Mutating a nanobody against a DUF1876 domain-containing protein

The target is a DUF1876 domain-containing protein.

Target sequence: MSHTVEWKARLHIFEDDEGTTKAHLVLDTGTTALTGHGAAHCHPADANVPEIGDELAAGRAMNDLARKLLQAAERDIEGTGAPRPGTHQAAGWLL

Starting nanobody, numbered sequentially along the chain: QVQLVESGGGLVQPGRSLRLSCAASGYTFPTYAMAWYRQAPGKQRELVASIVNNEDIFYADSVKGRFTISRDNGKNTVYLQMNSLKPEDTAVYYCNVHVEDYWGQGTQVTVSS

Every structure and binding outcome here is a computed prediction, with no experiment behind it.

Q: Before we order the starting nanobody with S50E/V99D, is that pair predicted to hurt binding?

A: Yes, predicted binding suffers. In CDR2, the binder's S50 only grazes target H24, and E50 makes a hydrogen bond to it. In CDR3, however, V99 lies against target K8, A9, V26 and D28, whereas D99 hardly reaches K8. Its neighbours also lose their backbone hydrogen bonds and salt bridge to target R10. A carboxylate probably fits poorly beside the target's nonpolar V26 and acidic D28, though this step cannot separate the mutations. The starting design remains our template, the one we build on.

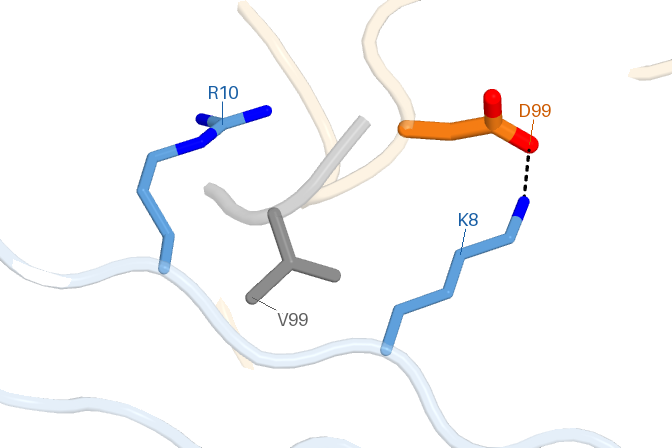
V99D near target K8 and R10, with the old binder laid onto the new pose, the old side chain gray, the new one orange and target residues blue. Throughout, dashed lines are the polar contacts of just the one model drawn; the discussion ignores those that don't recur across predictions.

Q: Is the A33V/E100R variant predicted to be the better binder?

A: No, it is predicted to be worse. Valine at binder position 33, in CDR1, firms up a faint contact with target V26. In CDR3, R100 pairs with target D28, but gives up the salt bridge E100 makes to target K8. Backbone hydrogen bonds from binder positions 98 and 100 to target R10 also go, which may outweigh the gains. The template stays.

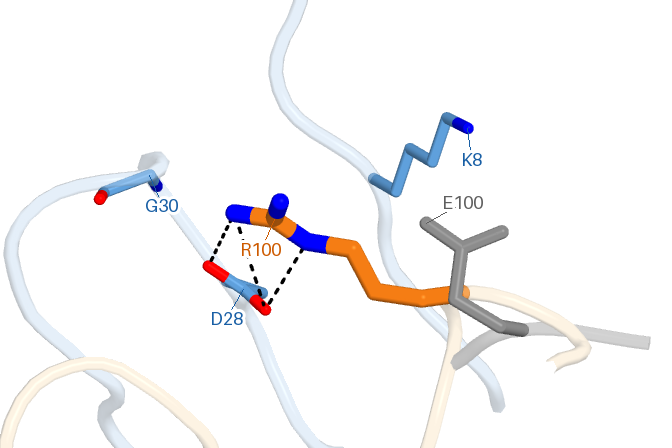
E100R with target K8, D28 and G30.

Q: Would you call H98E/V99P a gain or a loss for predicted binding?

A: Seemingly a gain. The binder's H98 rests on target R10, H12 and V26 and has a backbone hydrogen bond to R10. E98 keeps the V26 contact, forms a salt bridge with R10 and hydrogen bonds to H12. P99 takes up the backbone bond to R10 while lying against target K8, A9, R10 and D28, and the binder's framework Y37 gains hydrogen bonds to R10 and H12. An acid plausibly suits this arginine and histidine, and proline may steady the loop, but neither earns the credit alone. Both enter the template.

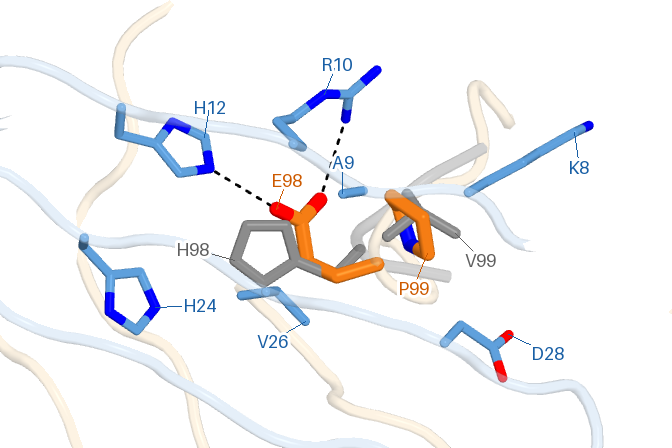
H98E/V99P with target K8, A9, R10, H12, H24, V26 and D28.

Q: Would the nanobody be expected to bind better or worse after T31R/F58Y?

A: Far worse, by the prediction. In the template, the binder's T31 in CDR1 touches the target's own T31, a loop residue, and F58 in CDR2 lies against target F14 and H24. The variant cannot be placed reliably on the target, so there are no new contacts to tell us which mutation does the damage. We keep neither.

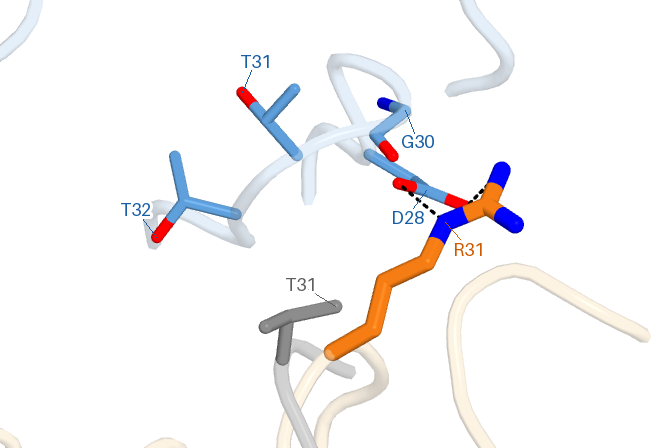
The binder's T31R with target D28, G30, T31 and T32.

Q: Might you tell me whether V52L makes this a weaker binder in the model?

A: Yes, a much weaker one is predicted. The binder's V52, in CDR2, sits against A33 on a target strand, and with leucine no trustworthy pose emerges. Both side chains are hydrophobic, so shape may be the problem, but no contacts are available to confirm that. The template keeps valine.

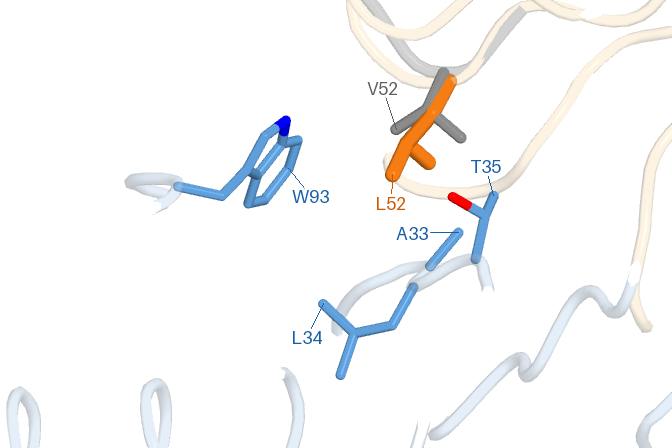
V52L laid onto the earlier design's pose, with target A33, L34, T35 and W93.

Q: Does the S50R/D101N variant lose predicted affinity for the target?

A: Yes, the predicted loss is large. The binder's small S50 just reaches target H24, while D101 in CDR3 forms a salt bridge with target R10. Arginine may crowd position 50, and asparagine removes the charge at 101, but the variant's placement is too uncertain to test either idea. Both mutations are dropped.

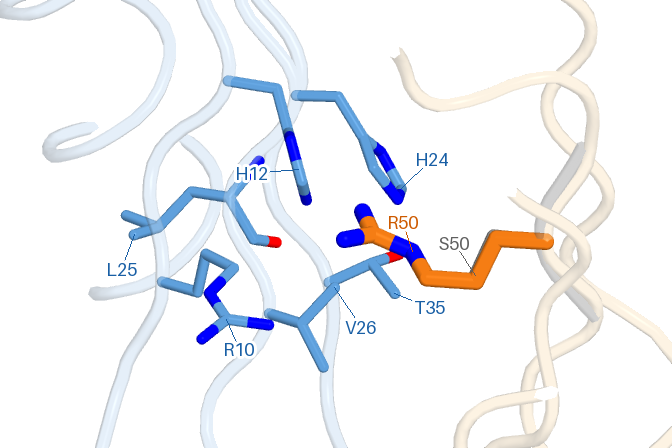
S50R laid onto the earlier design's pose, with target R10, H12, H24, L25, V26 and T35.

Q: Before T28N/Y32R goes on the order sheet, should we expect it to hurt binding?

A: No, it is predicted to help. Both positions are in CDR1. Binder residue 28 has no lasting contact with the target as threonine or asparagine. Y32 only brushes target D28 and A33, whereas R32 forms a salt bridge with D28, and the binder's N96 picks up a hydrogen bond to target R10. The new charge pair is the likelier cause, although it is not tested alone. The template takes both mutations.

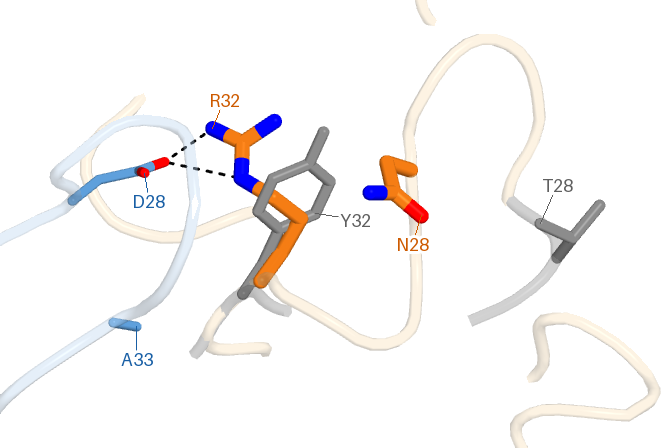
T28N/Y32R with target D28 and A33.

Q: Is D56P/P99L predicted to bind better than this template?

A: No, far worse, and no dependable pose is found. The binder's D56, in CDR2, touches and hydrogen bonds to target T35, while P99 lies along the target strand from K8 to R10. Proline at 56 removes a polar side chain and constrains the backbone, and leucine at 99 replaces a compact ring with a bulkier, more mobile group. Either could be responsible, and the template is unchanged.

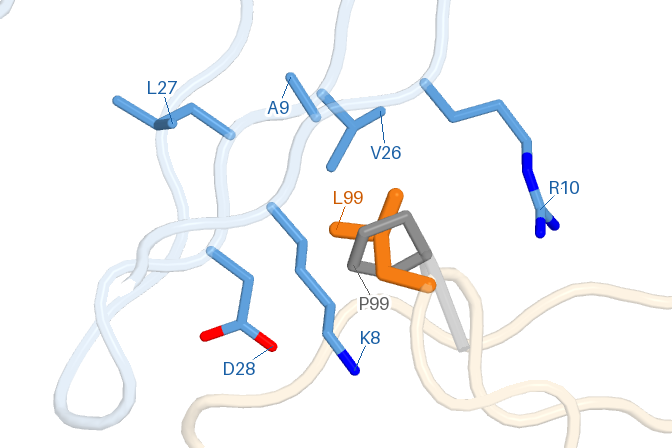
P99L with target K8, A9, R10, V26, L27 and D28.

Q: In your view, is N54V a gain or a loss for modelled binding?

A: Seemingly neither; the prediction is a wash. This CDR2 position makes no persistent contact with the target before or after, which probably explains why a polar and a nonpolar side chain do equally well. We stay with N54.

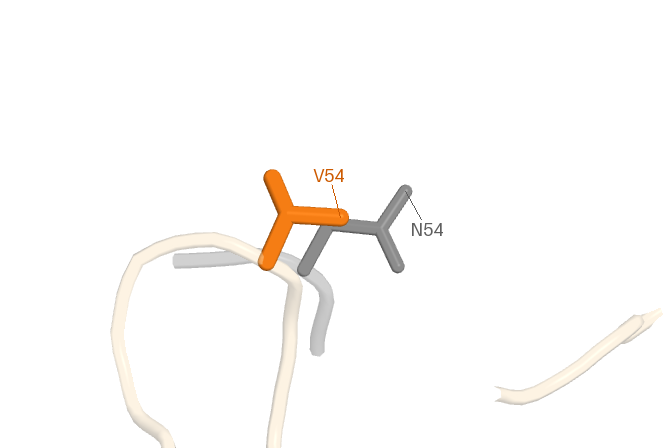
N54V, with no target residue close enough to be drawn.

Q: Should the nanobody bind better or worse after E100L?

A: Better, according to the prediction. The binder's E100 has a salt bridge to target K8 and a backbone hydrogen bond to R10, but it also sits near the like charge of target D28. L100 lies against both K8 and D28, so relief of repulsion and added packing may more than repay the lost bonds. Elsewhere, binder T31 gains a backbone-to-backbone hydrogen bond with target A33, S50 bonds to target H24, and P99 reaches target V26. Binder L47 and N96 lose their contacts with target F14 and R10, respectively. L100 joins the template.

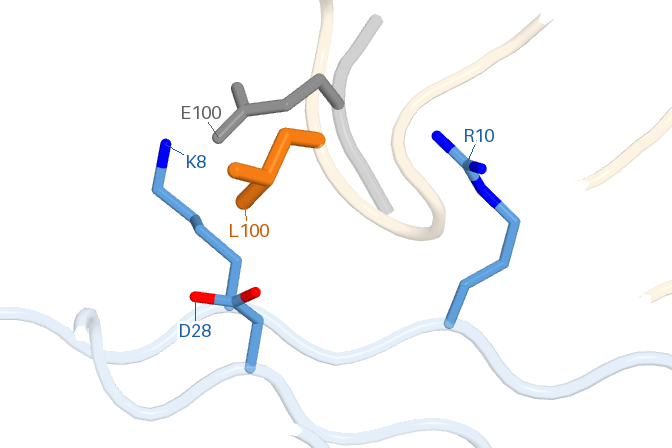
E100L with target K8, R10 and D28.

Q: I wonder, does D56T make for a weaker predicted binder?

A: Yes, it is computed to be weaker. Threonine still touches target T35 but does not reproduce the aspartate's hydrogen bond. The binder's T31 also loses its bonds to the backbone of target T31 and A33, although D101 regains a salt bridge to target R10 that the template now lacks. Being polar is apparently not enough at 56, so aspartate stays.

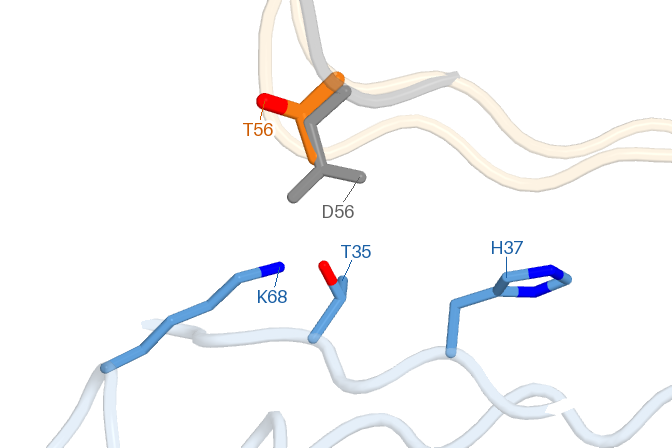
D56T with target T35, H37 and K68.

Q: Does A33L/L100R lose affinity in the model?

A: Yes, much predicted affinity is lost. The binder's L33 reaches target V26 more fully than alanine does. R100 forms a salt bridge with target D28 and a backbone bond to R10, but brings its positive charge close to target K8. Meanwhile binder E98 loses its hold on target H12 and V26. With opposite charges flanking position 100, either charge there probably meets some repulsion, though the added bulk at 33 may also contribute. Neither mutation is kept.

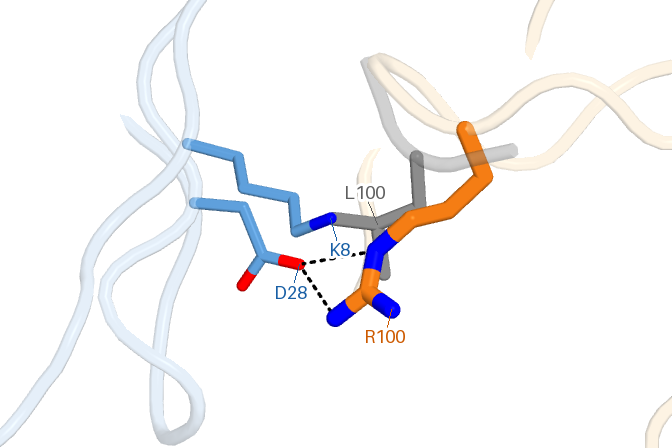
L100R with target K8 and D28.

Q: Before I order V52M, tell me: is it expected to hurt binding?

A: Yes, modelled binding suffers. In this template the binder's V52 only skims target A33 and T35, while methionine spreads across V26, A33, L34 and T35. Yet binder T31 loses its backbone bond with target A33, and D56 and P99 lose packing against target T35 and K8. As leucine also fares badly here, a larger side chain may push the surrounding interface out of position. Valine remains.

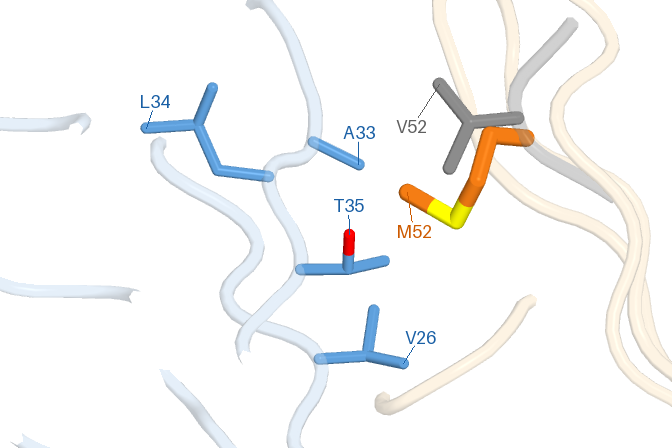
V52M with target V26, A33, L34 and T35.

Q: Is the D56L variant predicted to be the stronger binder?

A: No, it is predicted to be far weaker. Leucine's side chain cannot hydrogen bond to target T35 and scarcely meets it, and binder L100 slips off target D28. Closer contact between binder V52 and target A33 does not compensate. Together with D56T, this suggests that the aspartate's bond to T35 matters, and the template retains it.

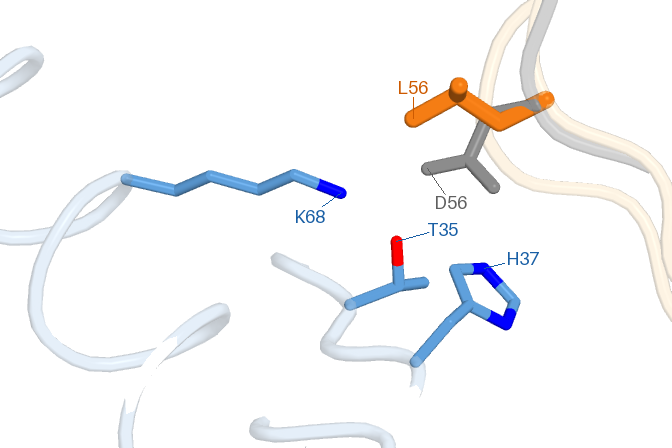
D56L with target T35, H37 and K68.

Q: Would you judge R32V/S50A a gain or a loss for binding?

A: A large loss, as computed. The binder's R32 pairs with target D28 and rests on G30 in the target's loop, whereas V32 merely brushes target A33. A50 lacks the hydroxyl that bonds to target H24. Binder T31, E98 and P99 also lose contacts. The missing salt bridge is a plausible main cause, but the two mutations come together, and we discard both.

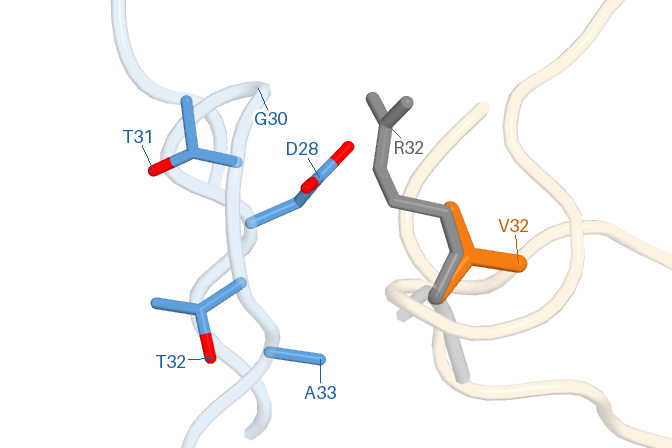
R32V with target D28, G30, T31, T32 and A33.

Q: Would you expect better or worse binding after S50V?

A: Neither; it is predicted to be similar. Valine replaces serine's hydrogen bond to target H24 with packing against the same ring. Binder Y37 and E98 lose their bonds to target H12, while D101 gains the bridge to target R10. The serine hydroxyl therefore seems dispensable when a small side chain can pack in its place. The template keeps S50.

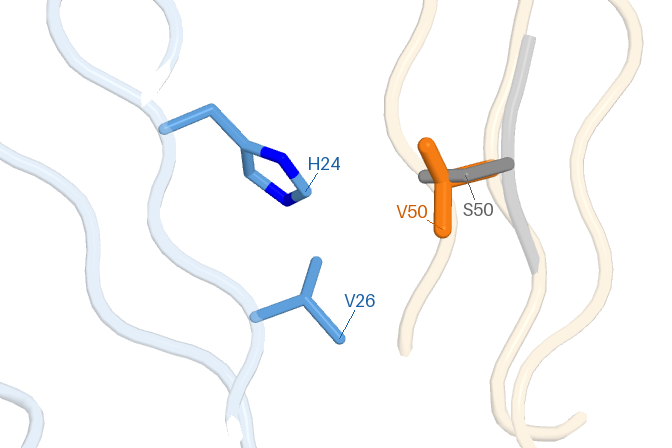
S50V with target H24 and V26.

Q: Could you tell me whether T31S/D56L weakens the binder?

A: Yes, it is predicted to be weaker. The binder's T31 hydrogen bonds to the backbone of target T31 and A33, whereas S31 makes only glancing contact with that stretch. L56 has no steady partner, so the bond to target T35 is gone too. The drop is milder than with D56L alone, which the contacts do not explain. The template stands.

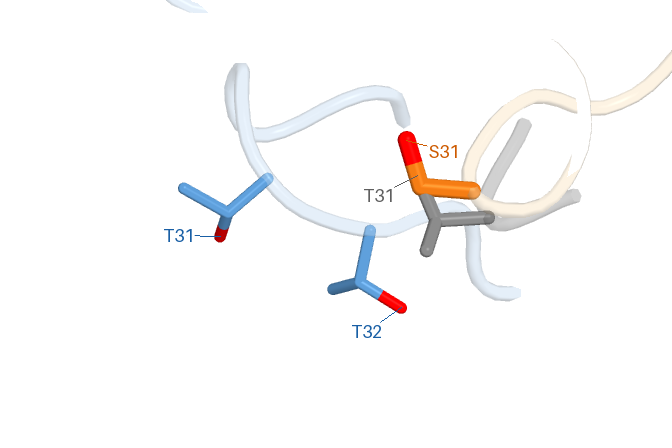
The binder's T31S with target T31 and T32.

Q: Does the F58W variant give up affinity for the target?

A: No, predicted affinity is about the same. Tryptophan lies against target F14 and H24 just as phenylalanine does. This aromatic patch seems to accept the larger ring without rewarding it, and F58 stays.

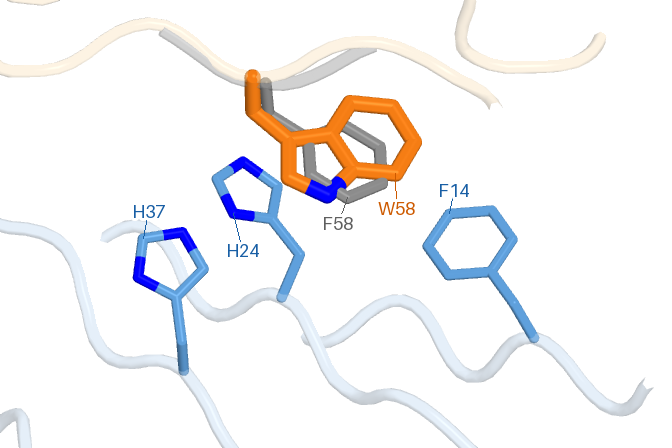
F58W with target F14, H24 and H37.

Q: Before we put R32N/F58L on order, is it predicted to hurt binding?

A: Yes, predicted binding suffers badly. The binder's L58 still meets target F14 and H24, but N32 loses the arginine's contacts with target D28 and G30. Hydrogen bonds from binder T31, Y37 and S50 also disappear, despite a new one from D56 to target H37. As with R32V/S50A, suspicion falls on the lost arginine, though neither step isolates it. We keep the template.

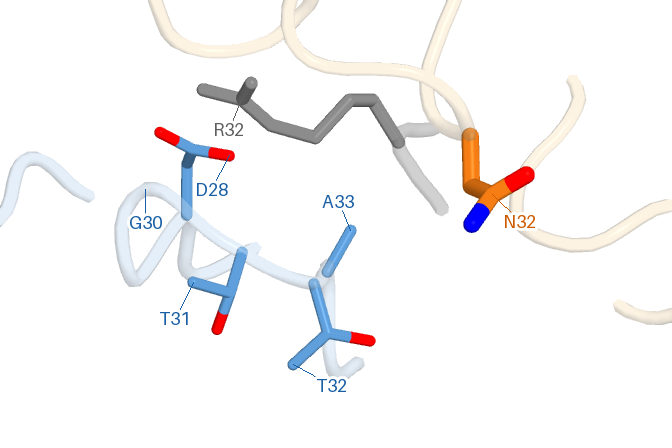
R32N with target D28, G30, T31, T32 and A33.

The best design overall carries T28N/Y32R/H98E/V99P/E100L. It is predicted to bind far better than the starting nanobody, and its interface is modelled with confidence.

Final sequence: QVQLVESGGGLVQPGRSLRLSCAASGYNFPTRAMAWYRQAPGKQRELVASIVNNEDIFYADSVKGRFTISRDNGKNTVYLQMNSLKPEDTAVYYCNVEPLDYWGQGTQVTVSS

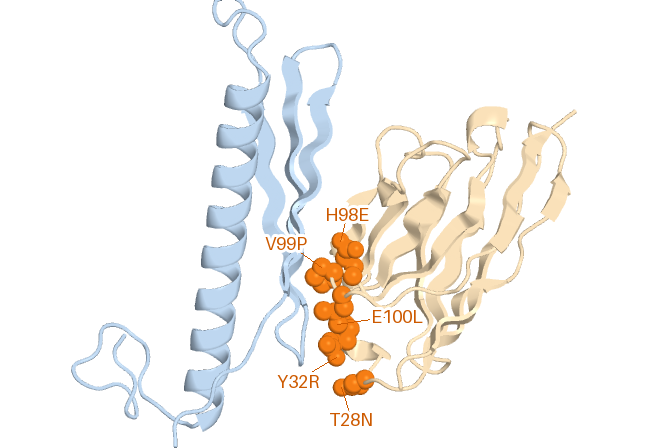
The whole final complex, with the target pale blue, the binder pale orange and the side chains that differ from the start as orange spheres.

Against this target, the predictions favor a CDR3 matched to the exposed strands: glutamate at 98 for target R10 and H12, a compact proline at 99, and uncharged leucine at 100 against target K8 and D28. In CDR1 they favor arginine at 32 to pair with target D28, and threonine at 31 bonded to the target's backbone. Among the adopted mutations, only E100L shows its benefit alone, and T28N may simply be a passenger.

In CDR2, the predictions favor aspartate at 56 for target T35, valine at 52, a small residue such as serine or valine at 50, and phenylalanine or tryptophan at 58 against target F14 and H24. The binder's framework completes the interface, with Y37 on target R10 and H12, L47 on H12, and D61 paired with target K22, though these positions are never varied.

The predictions argue against longer side chains at binder position 52 and against threonine or leucine at 56. Less directly, through paired mutations, they also argue against removing R32, placing aspartate or leucine at 99, or placing arginine at 100. A new salt bridge or a broader patch of packing is no guarantee of better predicted binding, since several variants gain one while losing contacts elsewhere.